The binder covers a largely helical face of the calponin-homology (CH) domain of Drosophila melanogaster Mical, an [F-actin]-monooxygenase. A helix rich in charged residues runs through this surface and ends in a loop bearing a histidine and an aspartate. Beside it lie a second charged loop and the domain's last helix.

Target sequence: LPQGATLLRWISAQLHSYQFIPELKEASDVFRNGRVLCALINRYRPDLIDYAATKDMSPVECNELSFAVLERELHIDRVMSAKQSLDLTELESRIWLNYLDQICDLFR

Starting antibody Fv: VH: EVQLVQSGAEVKKPGASVKVSCKASGYIFRRHAIHWVRQAPGQGLEWIGGIVIIRDKPIYRRKFQGRVTMTADTSTSTVYMELSSLRSEDTAVYYCARQYLVAFNYWGQGTLVTVSS VL: DVQVTQSPSSLSASVGDRVTITCRSSQSILASDGKNLLSWYLHKPGKAPQLLIYEGSRRASGVPDRFSGSGSGTDFTLTISSLQPEDFATYYCMQFLNKRATFGQGTKVEIK

Folding the sequences together gives this model.
Amino acid sequence: LPQGATLLRWISAQLHSYQFIPELKEASDVFRNGRVLCALINRYRPDLIDYAATKDMSPVECNELSFAVLERELHIDRVMSAKQSLDLTELESRIWLNYLDQICDLFR
Amino acid sequence: EVQLVQSGAEVKKPGASVKVSCKASGYIFRRHAIHWVRQAPGQGLEWIGGIVIIRDKPIYRRKFQGRVTMTADTSTSTVYMELSSLRSEDTAVYYCARQYLVAFNYWGQGTLVTVSS
Amino acid sequence: DVQVTQSPSSLSASVGDRVTITCRSSQSILASDGKNLLSWYLHKPGKAPQLLIYEGSRRASGVPDRFSGSGSGTDFTLTISSLQPEDFATYYCMQFLNKRATFGQGTKVEIK
């Protein structure tokens, strides 16, 4: 089974009604287009992120927005830059798995 | 509706400690930080610190580091602020406030703490 | 710590006047996602502070549209377009960079 498969399935289930969400087979799918975390935050805190506005944003801009919101409002510290999030090969998987787990735990 | 209800007024002597409570209701307690702000007579508003509920991790204004402790009890949806080694200049109204979009949108009613010999 | 300085410290104005209060931070408080981490509060004796403006320019729910916020980076302005009797209060700006808040010293608005 891929690392974090349970977390990825949970995230996918929360976002079933959202447009532009890729199939989540591996962790990089959460970060690659930038919209997954924006959608997840919007689902539970629509006041924090306007999901419709993300249509005009690059993946880096979307991840920067979600990371900043998670840190400032939801108090989940950054573990990577928005640029690093688009290529996880240099980041230990335990680090981004723990990050995703913290986000999911807040909303579960 | 969101409400923050604080404990009642306190009178303390210099050197003592005070613990003020702030009970939250009307929202999911663990999803918002709670902050403490005070106003001494004739002075402006002063941020003391805040606590991240889900992390149980406070952040204090440097001036209060070592004298203030903030804790949360999720079972009662209550935040506490304890200030030790009290001095007369700690006489103030103490407010709790809920964080929203890096601002404070809901406030408790305030708790007067008087420090006098 | 990021410092914020308000101007003026106090002012007197008549009902109907346009009132402008400025807030200057010691460093930029424009966050990496483009949000200005500045808010404005109204405070009357015996009452809790009331949020007026957040993110530099967004009006909080229930706040009359005579209140507006503007500015970015280091320089911010609160404007009351037509002062009303209930606007007699002390106003504070607050910055919130790096998870730590700092209030300005306050601006007391007195009605002539």

Every structure here is computed, and every change in binding reflects how a structure prediction model rates the variant's interface, with nothing measured. Numbering runs sequentially along each chain. Binder residues are marked heavy or light, and all others belong to the target.

At the start, CDR-L1 lies along the charged helix, where light Asp33 forms a salt bridge with Arg72. In CDR-L3, light Lys99 pairs with Asp77. CDR-H3 hydrogen-bonds through its backbone to Glu73, while CDR-H1 and CDR-H2 cover His75 and the last helix around Leu106. Each mutant is built on and compared with the working design, the best one so far.

Light D33H/K99H is a far poorer predicted binder than the start. Both swaps replace a salt-bridging residue with mostly neutral histidine, and the model cannot place the antibody reliably. Lost charge pairing with Arg72 and Asp77 is a likely cause, though the two effects cannot be separated.

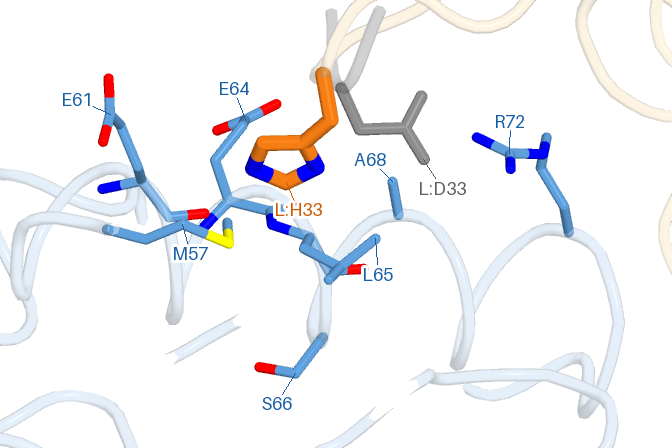
Light D33H is laid onto the earlier pose near Glu64, Ala68 and Arg72, with the old side chain gray, the new one orange and target residues blue. Throughout, dashed lines are the polar contacts of just the one model drawn; some don't hold up in repeat predictions, and the text doesn't count them.

Heavy H32N with light K99V also comes out far behind in the prediction. Heavy His32 only grazes Arg45, whereas light Lys99 rests against Glu71 and pairs with Asp77. No dependable pose emerges, but a short, uncharged valine could not keep that salt bridge, making it the likelier culprit.

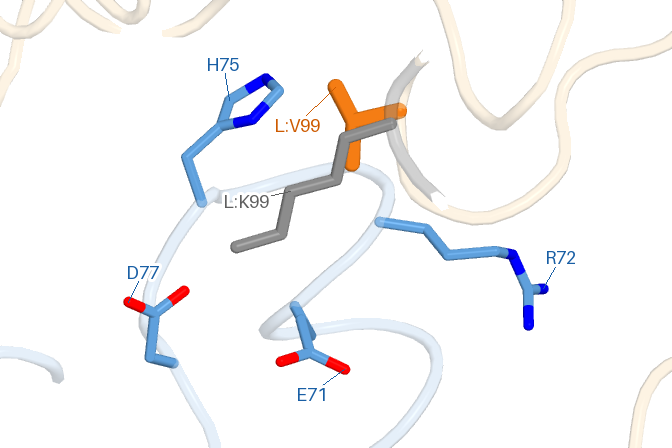
Light K99V is laid onto the earlier pose beside Glu71, Arg72, His75 and Asp77.

Heavy R31N/Y100V brings a large predicted gain. Heavy Arg31 in CDR-H1 lies against Leu106 and Phe107 and bonds to the Phe107 backbone. The asparagine instead sits against Arg45 and hydrogen-bonds to it through its own backbone. In CDR-H3, valine keeps the tyrosine's contact with Asp47, and neighboring heavy Gln99 gains a hydrogen bond to Glu73. Less positive charge near Arg45 and less bulk over Asp47 may both help the loops settle. The two swaps enter the working design.

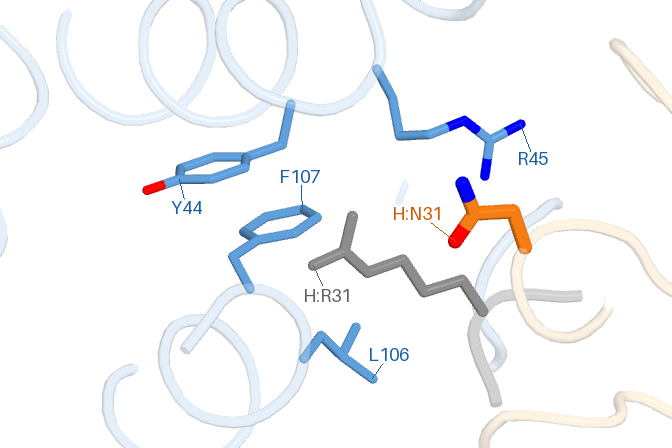
Heavy R31N is shown with Tyr44, Arg45, Leu106 and Phe107.

Light D33P/L37Q is predicted to impair binding severely. Both original residues engage Arg72, the aspartate by charge and the leucine by packing, and the mutant has no convincing placement. Proline removes the charge and may distort CDR-L1, while glutamine makes a nonpolar contact surface polar.

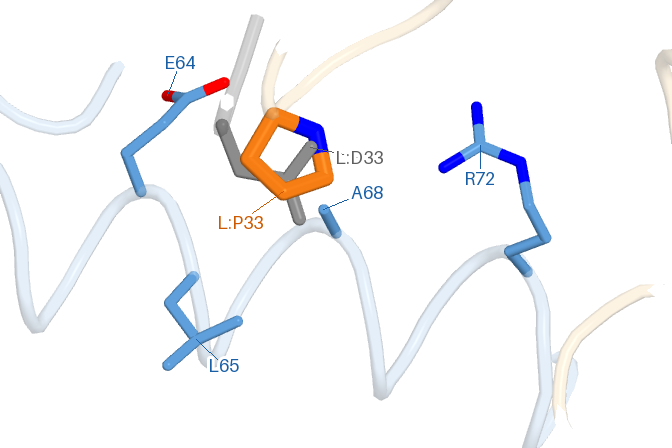
Light D33P is shown with Glu64, Leu65, Ala68 and Arg72.

Light A31F/F96Y comes out ahead in the prediction. Light Ala31 hardly reaches Arg72, but the phenylalanine rests on Ala68, whose small side chain plausibly leaves room for a ring. Light Phe96 has no consistent contact, and the tyrosine just brushes His75. Elsewhere, light Lys35 moves against the like-charged Arg72, and heavy Arg55 gains a bond to the Leu74 backbone while losing one to Gln102. Better coverage of the helix may explain the gain, though neither swap is tested alone. Both are carried forward.

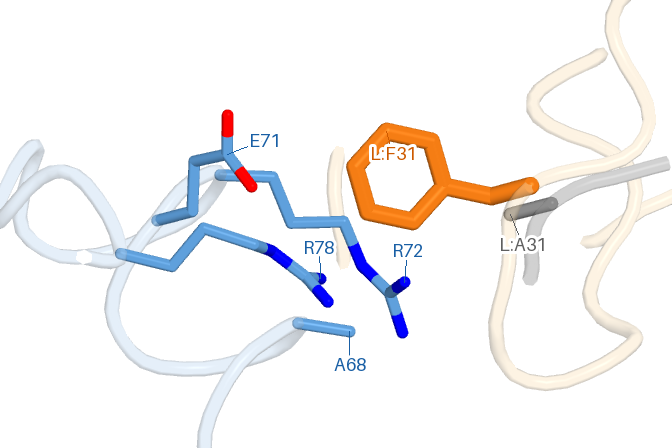
Light A31F is shown with Ala68, Glu71, Arg72 and Arg78.

Heavy Q99K with light K99L is a large predicted loss. Heavy Gln99 hydrogen-bonds to Glu73 and the Arg72 backbone, and light Lys99 lies over His75 while pairing with Asp77. The mutant's pose is uncertain. Leucine cannot form the salt bridge, and lysine probably cannot reproduce the glutamine's bonding geometry.

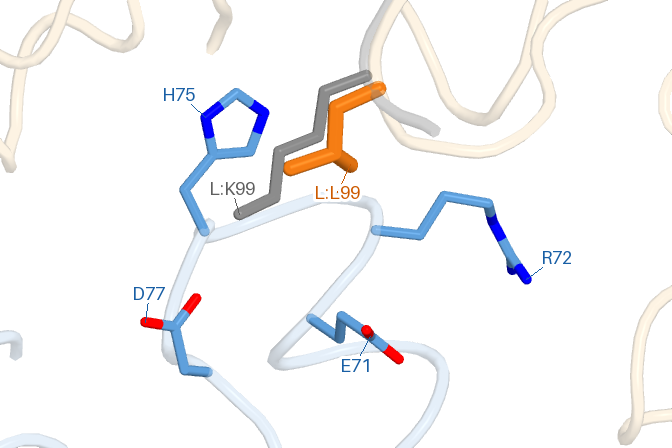
Light K99L is shown with Glu71, Arg72, His75 and Asp77.

Heavy I54E with light D33T falls far behind in the prediction. The first swap puts a charge where isoleucine makes a hydrophobic contact with Leu106, and the second takes away the charge facing Arg72. Either could explain why the model finds no settled binding mode.

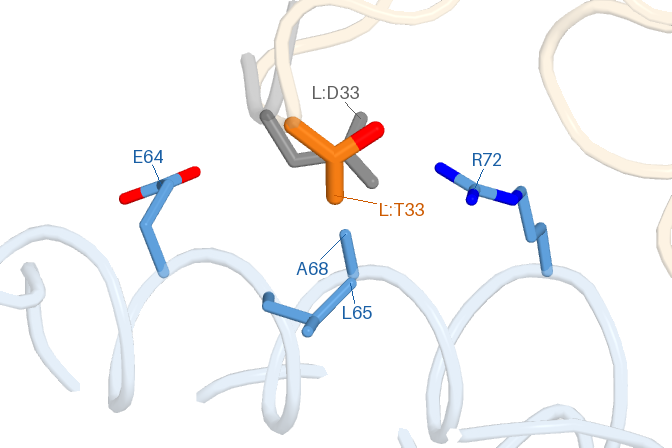
Light D33T is laid onto the earlier pose beside Glu64, Leu65, Ala68 and Arg72.

Light F31K/L37Y is predicted to be very harmful. Light Phe31 covers Ala68 and light Leu37 supports Arg72, but their replacements cannot be located with confidence. Lysine may bring unwelcome positive charge toward Arg72, and tyrosine may be too large for the leucine's space.

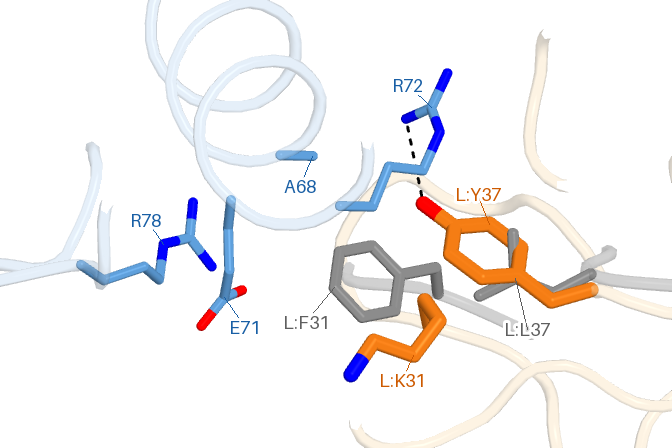
Light F31K/L37Y is shown with Ala68, Glu71, Arg72 and Arg78.

Heavy L101I with light F31P is a much poorer predicted binder. Isoleucine preserves the leucine's packing against Leu48 and its backbone bond to Glu73. Proline gives up the ring's contact with Ala68 and only skims Arg72, from which light Lys35 also withdraws. The visible changes point to CDR-L1, although a cost from isoleucine's branching cannot be excluded.

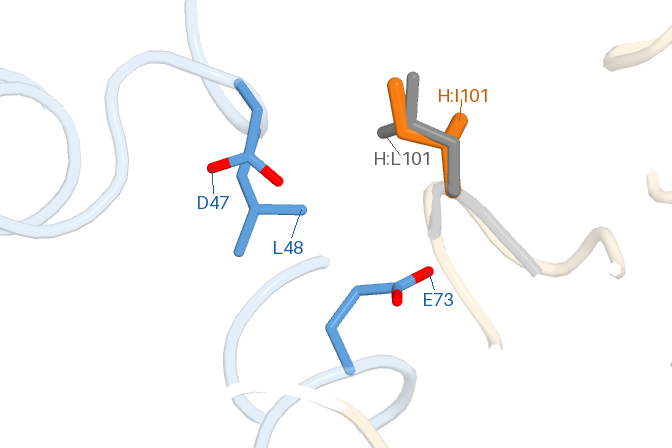
Heavy L101I is shown with Asp47, Leu48 and Glu73.

For light D33G/K35W, the prediction is a steep loss. Light Asp33 and light Lys35 both sit against Arg72, and without them no reliable complex appears. Removing the lysine's like charge might help, but any benefit seems outweighed by the missing salt bridge, glycine's flexibility or tryptophan's bulk.

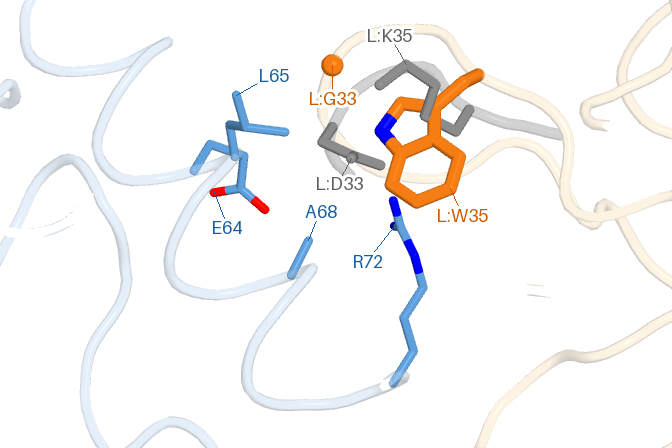
Light D33G/K35W is laid onto the earlier pose beside Glu64, Leu65, Ala68 and Arg72.

Heavy H32Y/V102A is predicted to improve binding. Where heavy His32 only brushes Arg45 and Asp47, tyrosine packs against both and hydrogen-bonds to Asp47, probably thanks to its greater reach and its hydroxyl. Alanine retains the valine's contact with Arg72 and its backbone bond to Glu73. Light Tyr96 now meets Arg72 as light Lys35 eases away, perhaps because the smaller alanine lets this region repack. Heavy Arg55 also recovers its bond to Gln102. Both swaps join the working design.

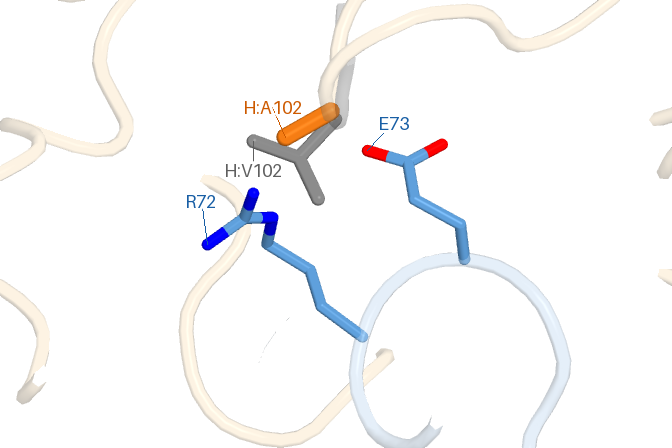
Heavy V102A is shown with Arg72 and Glu73.

Heavy V100K with light D33L comes out far behind in the prediction. Although opposite in charge to Asp47, the lysine scarcely reaches it, whereas valine packs against it. The leucine lies on Glu61 and Leu65 in place of the aspartate's contacts with Ala68 and Arg72. The whole pose shifts, and heavy Asn31 and heavy Tyr32 slide from Arg45 to Pro46, suggesting that one or both replaced residues help keep the antibody in register.

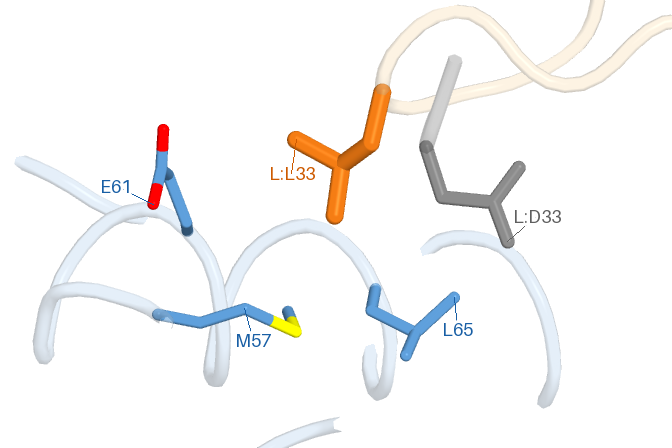
Light D33L is shown near Met57, Glu61 and Leu65, with the old binder laid onto the new pose.

Heavy Y32E with light K35D is predicted to impair binding greatly. Heavy Tyr32 spans Arg45 and Asp47, while light Lys35 is only at the fringe of Leu65 and Arg72. With no trustworthy pose to inspect, the likelier explanation is that glutamate removes the ring and sets a negative charge beside Asp47.

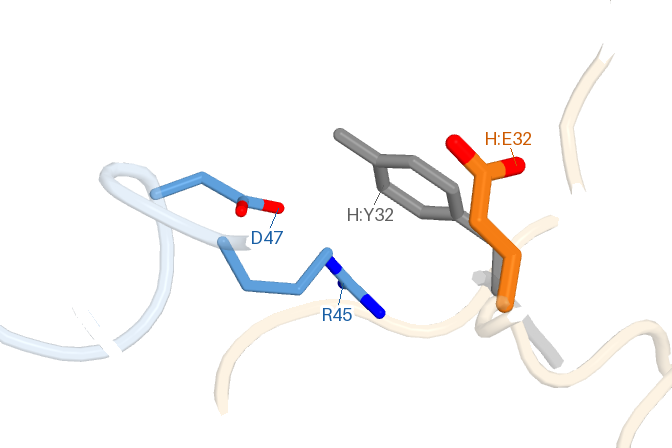
Heavy Y32E is shown with Arg45 and Asp47.

Heavy N31H/Y32R gives a large predicted loss. Histidine keeps the backbone bond to Arg45 but moves its packing to Tyr44 and Phe107. Arginine turns the tyrosine's hydrogen bond with Asp47 into a salt bridge, yet also brings its charge close to Arg45. Taken with the glutamate mutant, this suggests that a loop carrying both charges suits a neutral partner.

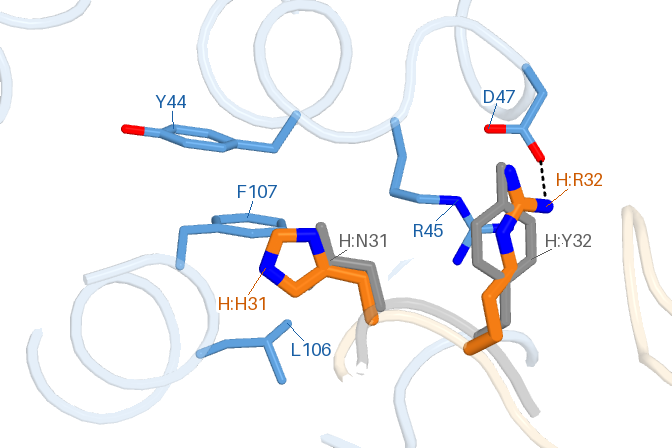
Heavy N31H/Y32R is shown with Tyr44, Arg45, Asp47, Leu106 and Phe107.

Heavy V52W with light K35M is a poorer predicted binder. In CDR-H2, tryptophan keeps the valine's contacts with Leu74 and His75 and adds a hydrogen bond to the Arg72 backbone. Methionine lies more firmly against Arg72 than the lysine does. However, heavy Tyr32 and heavy Val100 lose their packing against Asp47, and heavy Ala102 loses its packing against Arg72. The added bulk may gain local contact by displacing neighboring loops.

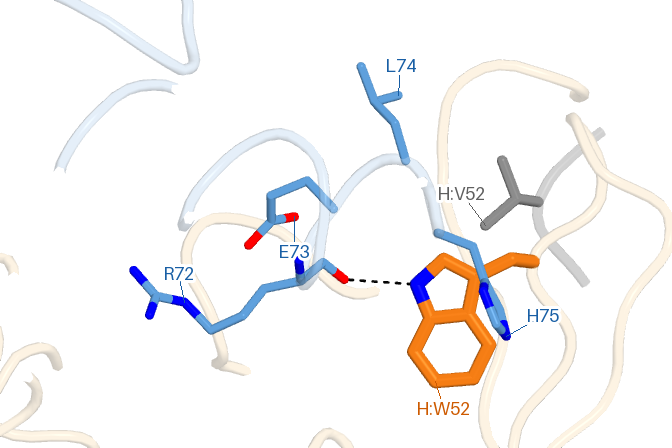
Heavy V52W is shown with Arg72, Glu73, Leu74 and His75.

Light F31W/K99D lands far behind the working design in the prediction. Light Phe31 lies across Ala68 and Arg72, while light Lys99 touches Glu71 and His75 and pairs with Asp77. The model gives no firm placement for the mutant. Aspartate would turn the attraction to Asp77 into repulsion, which could account for the loss by itself and leaves the effect of the larger ring unknown.

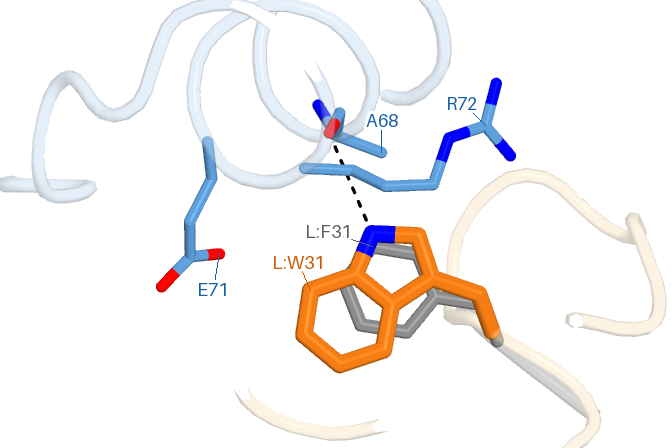
Light F31W is shown with Ala68, Glu71 and Arg72.

Heavy A102V with light N98S is predicted to be harmful. The restored valine makes the same contacts as alanine, and neither residue at light position 98 consistently meets the target. Nearby, heavy Gln99 loses its bond to the Arg72 backbone and light Lys35 again crowds that arginine. This hints that alanine fits better, though serine could act indirectly.

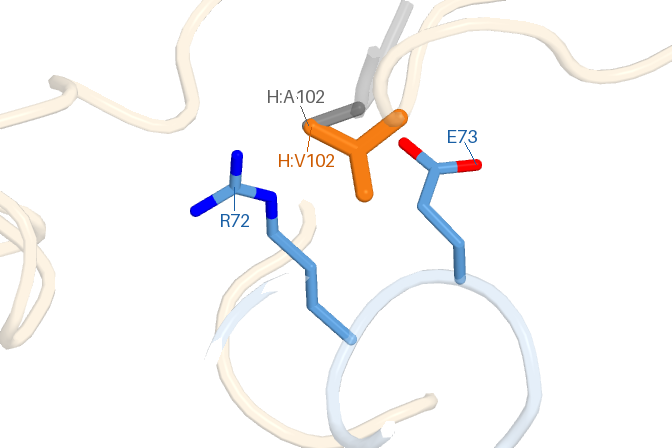
Heavy A102V is shown with Arg72 and Glu73.

Heavy P58R/A102G is a predicted loss. Glycine keeps the backbone bond to Glu73 but lacks the methyl group that alanine sets against Arg72. Neither proline nor arginine at heavy position 58 has a lasting contact with the target. The missing packing may be responsible, as may greater flexibility in either loop.

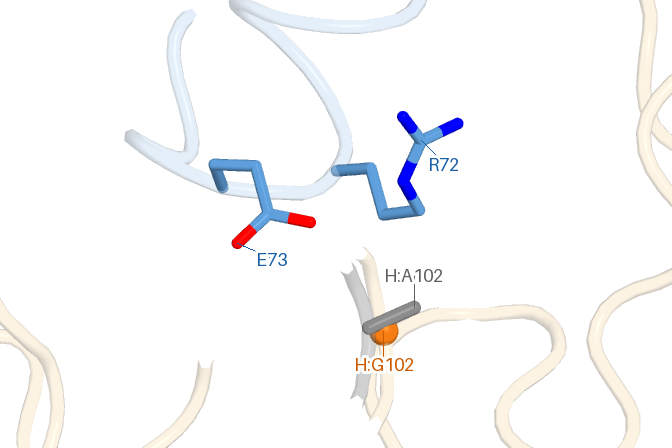
Heavy A102G is shown with Arg72 and Glu73.

The best design overall carries heavy R31N/H32Y/Y100V/V102A and light A31F/F96Y. It is a far better predicted binder than the start, and its interface is modelled with confidence.

Final antibody Fv: VH: EVQLVQSGAEVKKPGASVKVSCKASGYIFRNYAIHWVRQAPGQGLEWIGGIVIIRDKPIYRRKFQGRVTMTADTSTSTVYMELSSLRSEDTAVYYCARQVLAAFNYWGQGTLVTVSS VL: DVQVTQSPSSLSASVGDRVTITCRSSQSILFSDGKNLLSWYLHKPGKAPQLLIYEGSRRASGVPDRFSGSGSGTDFTLTISSLQPEDFATYYCMQYLNKRATFGQGTKVEIK

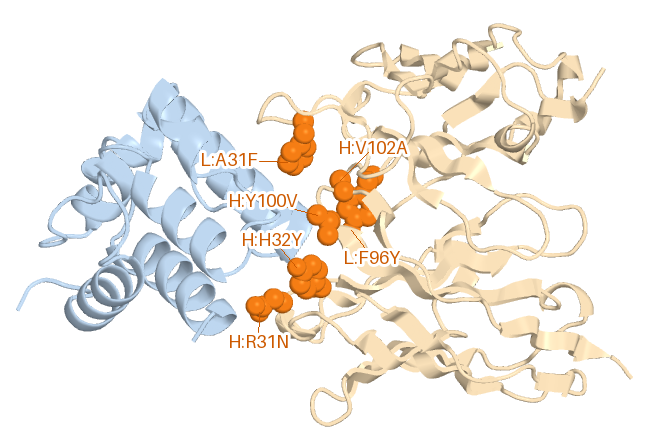
The final complex is shown with the target pale blue, the binder pale orange and the side chains that differ from the start as orange spheres.

Against this target, the predictions favor two charge pairs: light Asp33 with Arg72 and light Lys99 with Asp77. Every mutant that replaces either binder residue falls far behind, though each also carries a second swap. Around Ala68 and Arg72, the favored packing comes from aromatic rings at light positions 31 and 96, leucine at light 37 and a small alanine at heavy 102. Heavy Gln99 and the CDR-H3 backbone supply hydrogen bonds to Glu73.

Over Arg45, Asp47 and Leu48, the predictions prefer uncharged side chains: asparagine at heavy 31, a hydrogen-bonding tyrosine at heavy 32, and valine and leucine at heavy 100 and 101. Aliphatic heavy Val52 and heavy Ile54 cover Leu74, His75 and Leu106. The computed losses argue against a charge of either sign at heavy 32, charged replacements at packing sites, proline in CDR-L1, and extra bulk at heavy 52 or light 37.